Student: This site on a response regulator receiver protein from Hyphomicrobiales mixes oily side chains with charged ones along a strand edge and its neighbouring helices. How does a 66-residue minibinder cover the first kind without stranding the second?

The target is: MSSPAVSSPVVALVAEDEFLLRMEAADTLTDAGFTVLEVTTADDALRFLEERDGVDLLFTDVNMPGDLSGFDLAREVAGRWPEITIIVCSGATRPEPGDLPEKARFIDKPYSATLVQQILRELRAA

The starting design is: EIRIYKEGDYFRFDFIEDGKIVRRKYFVISSKISTLEYALEILKQLVEYYFGNKKYNIKVYFYEVQ

Tutor: Its third strand pairs with the target's strand at E38, and its helix lies against the target's F19, L20 and M23. Nothing here is measured: the structures are computed, and every outcome is judged from how a modelled interface scores.

Student: What happens to the binder with F to H at position 27, I to V at 29 and Y to A at 50?

Tutor: It ranks about the same, so the start remains the working design. Strand residue H27 hydrogen-bonds to the backbone of the target's E38, and loop residue V29 makes a backbone hydrogen bond to the target's R47. Helix residue A50 loses the tyrosine's contact with the target's M23, so gains and losses may cancel.

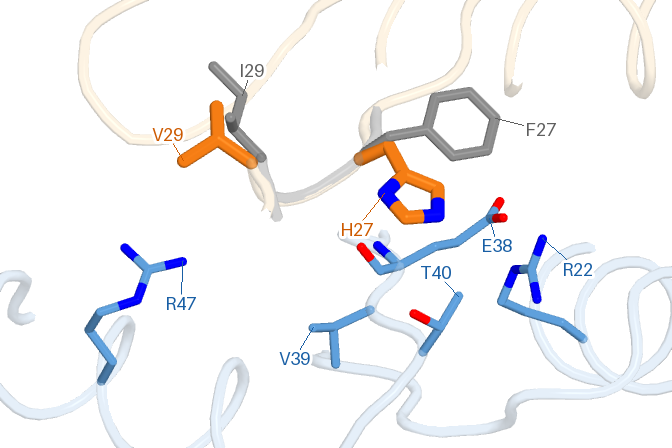
F to H at 27 and I to V at 29 near the target's E38, V39 and R47, with old side chains gray, new ones orange and target residues blue. Each close-up shows one of several predicted models, with close polar atoms joined by dashes; the text goes by what most predictions agree on, which may be fewer bonds.

Student: And S to A at position 30 with I to L at 42?

Tutor: Predicted affinity increases, and both mutations are kept. Loop residue A30 only grazes the target's D44, much as serine did, while helix residue L42 newly brushes the target's R22. Such faint contacts hardly explain the gain.

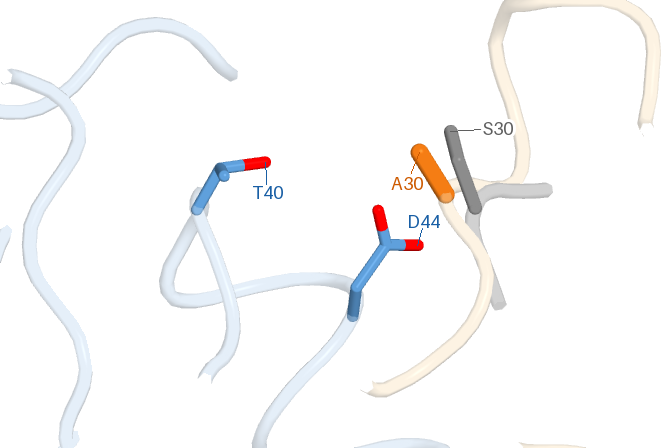
S to A at 30 beside the target's T40 and D44.

Student: What about K to S at position 25 and V to P at 28?

Tutor: This mutant ranks far worse, with no reliable binding pose. In the working design, strand residue K25 forms salt bridges with the target's D27 and E38, while V28 sits against the target's L37, V39 and F48 and pairs its backbone with E38. Serine has no charge and proline no backbone NH, so either could be responsible.

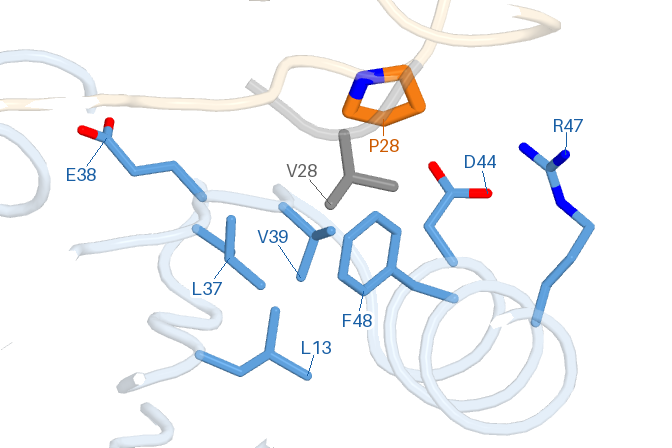
V to P at 28 among the target's L37, E38, V39 and F48.

Student: How about R to K at position 3, Y to V at 49 and F to Y at 51?

Tutor: It ranks better and becomes the working design. Helix residue V49 keeps the target's F19 and M23 but gives up L20 and a hydrogen bond to D27. Positions 3 and 51 make no lasting contact. A compact side chain may fit better at 49, though no mutant isolates it.

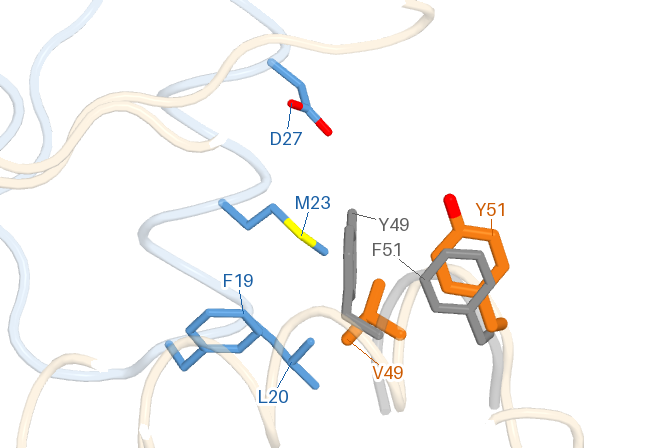
Y to V at 49 and F to Y at 51, with the target's F19, L20, M23 and D27.

Student: Next is Y to S at position 26 with I to V at 29.

Tutor: Predicted affinity decreases sharply, and the model cannot place the binder with confidence. Y26 lay across the target's strand at T35, V36 and L37, a surface serine is too small to cover. Since V29 appeared in the first mutant without evident harm, the lost ring is the likelier cause.

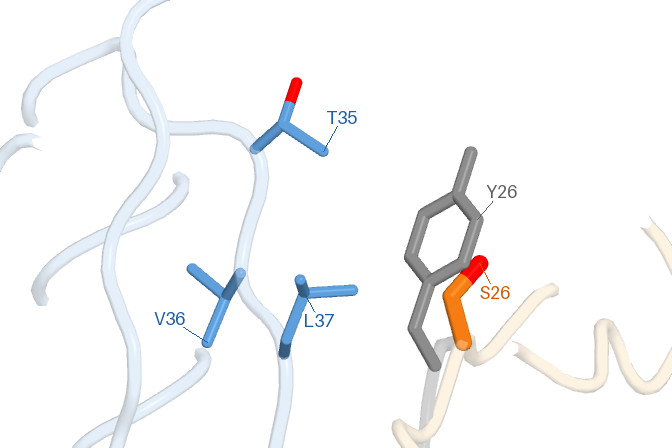
Y to S at 26 facing the target's T35, V36 and L37.

Student: What do V to M at position 28 and A to T at 30 do?

Tutor: They rank far worse, leaving no dependable pose. Methionine is longer and more flexible than valine and may not fit among the target's L37, V39 and F48. Threonine could also crowd the loop beside the target's T40 and D44.

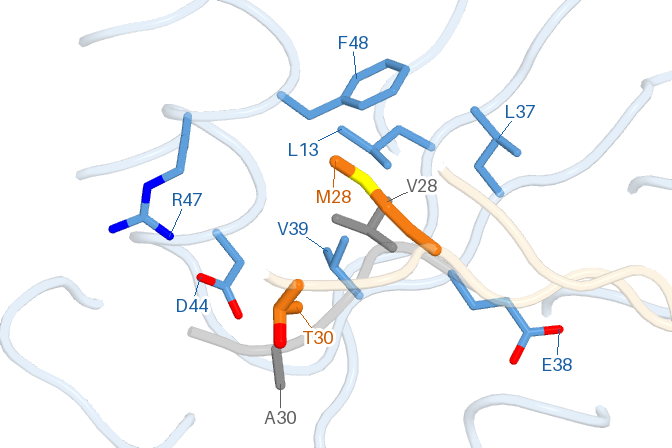
V to M at 28 and A to T at 30 near the target's L37, V39, D44 and F48.

Student: And E to F at position 7 with A to P at 30?

Tutor: Predicted affinity increases, and both carry forward. Strand residue F7 keeps the backbone hydrogen bond to the target's R52, and P30 lightly touches the target's T40, D44 and R47. Proline might stiffen the loop, but the contacts change too little to say.

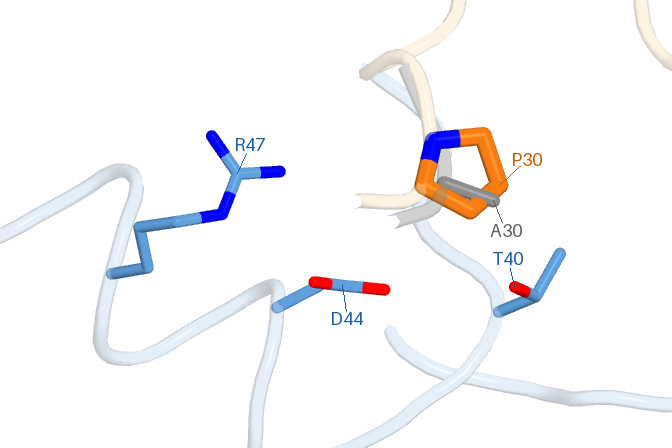
A to P at 30 beside the target's T40, D44 and R47.

Student: What of V to I at position 28 and Y to F at 50?

Tutor: The ranking holds level, and neither is adopted. Isoleucine, branched near the backbone like valine, keeps the same contacts, although the binder's Y10 slips off the target's F48. F50 still meets the target's M23, suggesting the hydroxyl is dispensable.

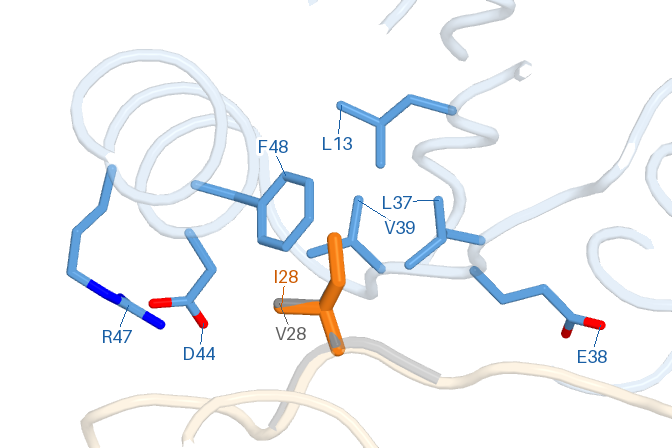
V to I at 28 against the target's L37, V39 and F48.

Student: Suppose Y to W at position 26, P to M at 30 and Q to R at 45.

Tutor: Predicted affinity decreases steeply, and no trustworthy pose emerges. All three enlarge side chains at the interface: 26 on the target's strand, 30 near its D44, and helix position 45 against its F19. Crowding is plausible, but this mutant cannot show where.

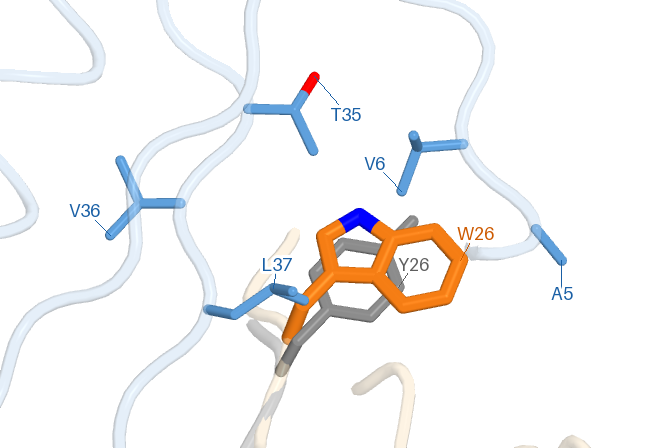
Y to W at 26 by the target's T35, V36 and L37.

Student: What about L to E at position 36 and Y to D at 56?

Tutor: The ranking is essentially unchanged, and the working design stays. These helix and loop positions make no steady contact before or after, which probably explains why the added charges matter little.

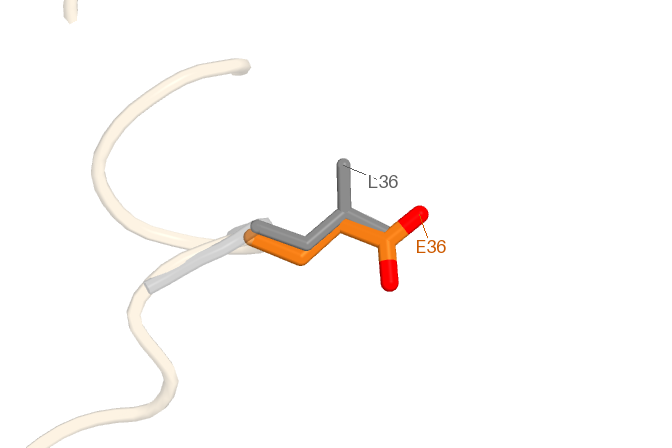
L to E at 36, with no target residue near enough to draw.

Student: And Y to E at positions 10 and 26, with L to E at 42?

Tutor: That ranks far worse. E10 and E42 form salt bridges with the target's R52 and R22, respectively. However, strand position 10 loses the target's L37, and 26 loses T35 and V36. Exposed ion pairs apparently cannot repay the lost aromatic packing.

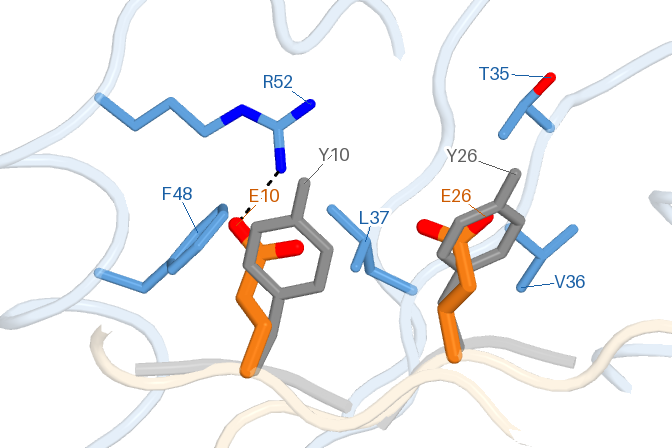
Y to E at 26 and 10, with the target's T35, V36, L37, F48 and R52.

Student: Now F to V at position 27, S to T at 31 and Y to F at 50?

Tutor: Predicted affinity decreases greatly. V27 scarcely reaches the target's E38, where the ring rested. Loop residue T31 hydrogen-bonds to the target's D44 and R47 but loses serine's backbone bond to D44. F50 keeps its contact and was tolerated earlier, so suspicion falls on 27 or 31.

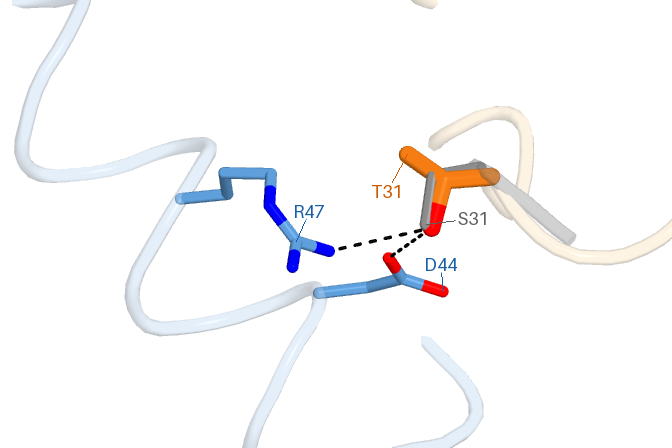
S to T at 31 beside the target's D44 and R47.

Student: How does F to L at position 27 fare with Q to E at 45?

Tutor: It ranks far worse. L27 still touches the target's E38 and E45 its F19, so the contacts explain little. Position 27 may need a flat ring, or a negative charge may be costly against F19.

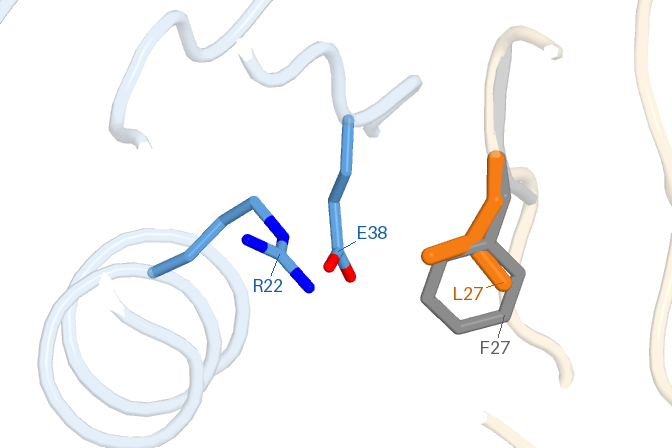
F to L at 27 near the target's R22 and E38.

Student: What about V to A at position 28, L to F at 42 and Q to H at 45?

Tutor: There is a large decrease in predicted affinity. A28 keeps its backbone pairing but no longer reaches the target's L37 or V39, and the binder's Y10 loses F48 and R52. F42 meets the target's T40, while H45 stays on F19. An underfilled hydrophobic patch is a plausible cause.

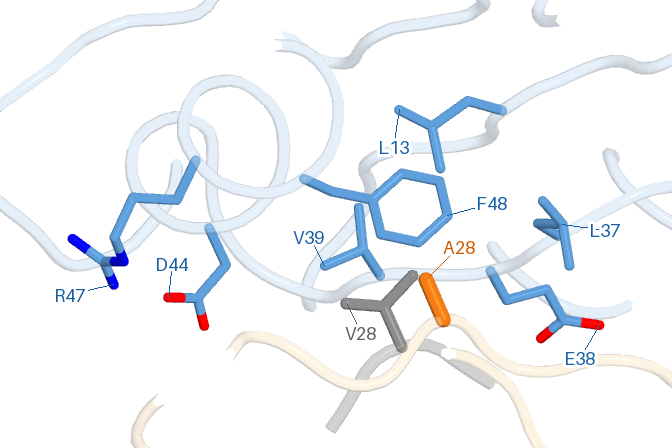
V to A at 28 facing the target's L37, V39 and F48.

Student: And Y to W at position 26, S to T at 31 and Q to H at 45?

Tutor: This mutant ranks about even and is not kept. All three retain their predecessors' contacts, though the binder's Y50 leaves the target's M23. Their tolerance here points to the accompanying mutations in earlier losses: M30 or R45, V27, and A28 or F42.

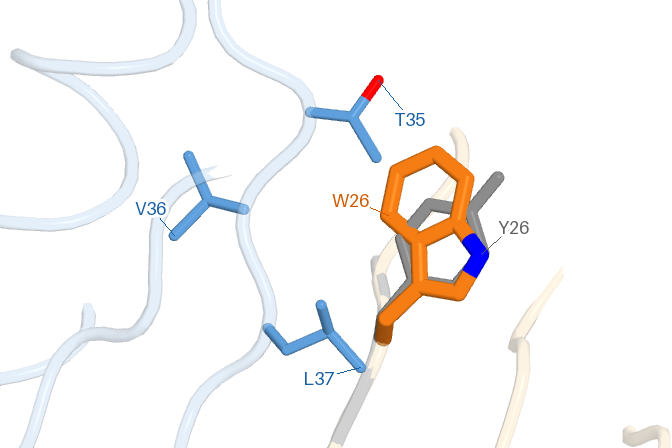
Y to W at 26 over the target's T35, V36 and L37.

Student: What follows from E to M at position 1, P to A at 30 and T to A at 35?

Tutor: Predicted affinity increases, giving a new working design. The binder's positions 1 and 35 stay off the target, and A30 merely skims its T40 and D44. The contacts offer no explanation, but proline at 30 is evidently not required.

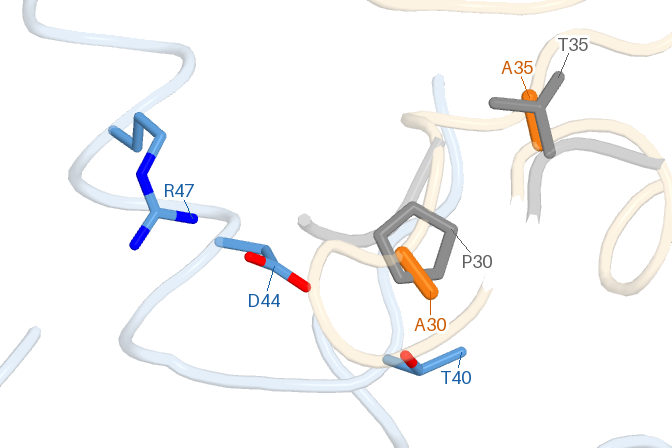
P to A at 30 and T to A at 35, with the target's T40, D44 and R47.

Student: And F to L at position 7, I to V at 21 and K to S at 32?

Tutor: The ranking barely moves, so none is adopted. Position 7 gives up only a faint touch on the target's R52, while strand position 21 and loop position 32 have no steady contact to lose.

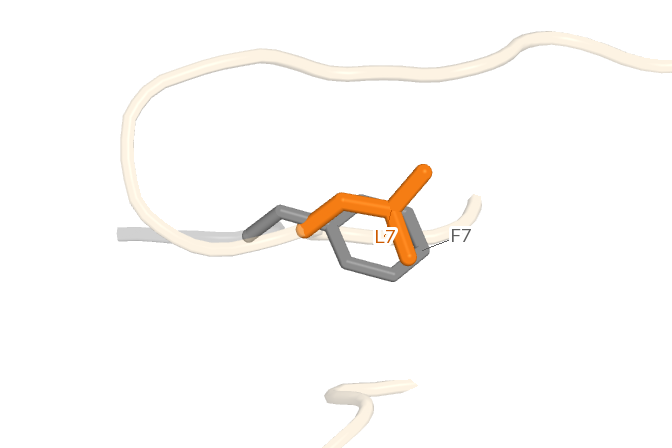
F to L at 7, with no target residue close enough to show.

Student: Which design comes out best overall?

Tutor: The working design, which ranks far better than the start and has a confident predicted interface. It carries M1, K3, F7, A30, A35, L42, V49 and Y51.

Its sequence is: MIKIYKFGDYFRFDFIEDGKIVRRKYFVIASKISALEYALELLKQLVEVYYGNKKYNIKVYFYEVQ

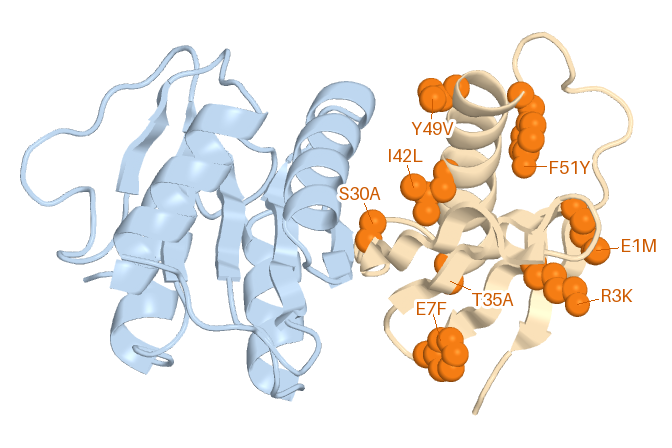
The final complex, with the target pale blue, the binder pale orange and side chains that differ from the start as orange spheres.

Student: So what does this target want from a binder?

Tutor: The predictions favor a strand paired with the target's E38, carrying a large aromatic at 26, a ring at 27, and valine or isoleucine at 28 against the target's L37, V39 and F48. The binder's Y10 covers that patch too. Around it, the best design keeps K25 at the target's D27 and E38, D9 at R52, and the S31 hydroxyl at D44. Its helix covers the target's F19 and M23 with uncharged Q45, L46, V49 and Y50.

They also favor alanine or proline at 30. Mutants fare poorly when they replace the rings at 26 or 27 with smaller non-aromatic side chains, put alanine, proline or methionine at 28, or charge position 45. Those mutations always came with others, so each warning is an inference.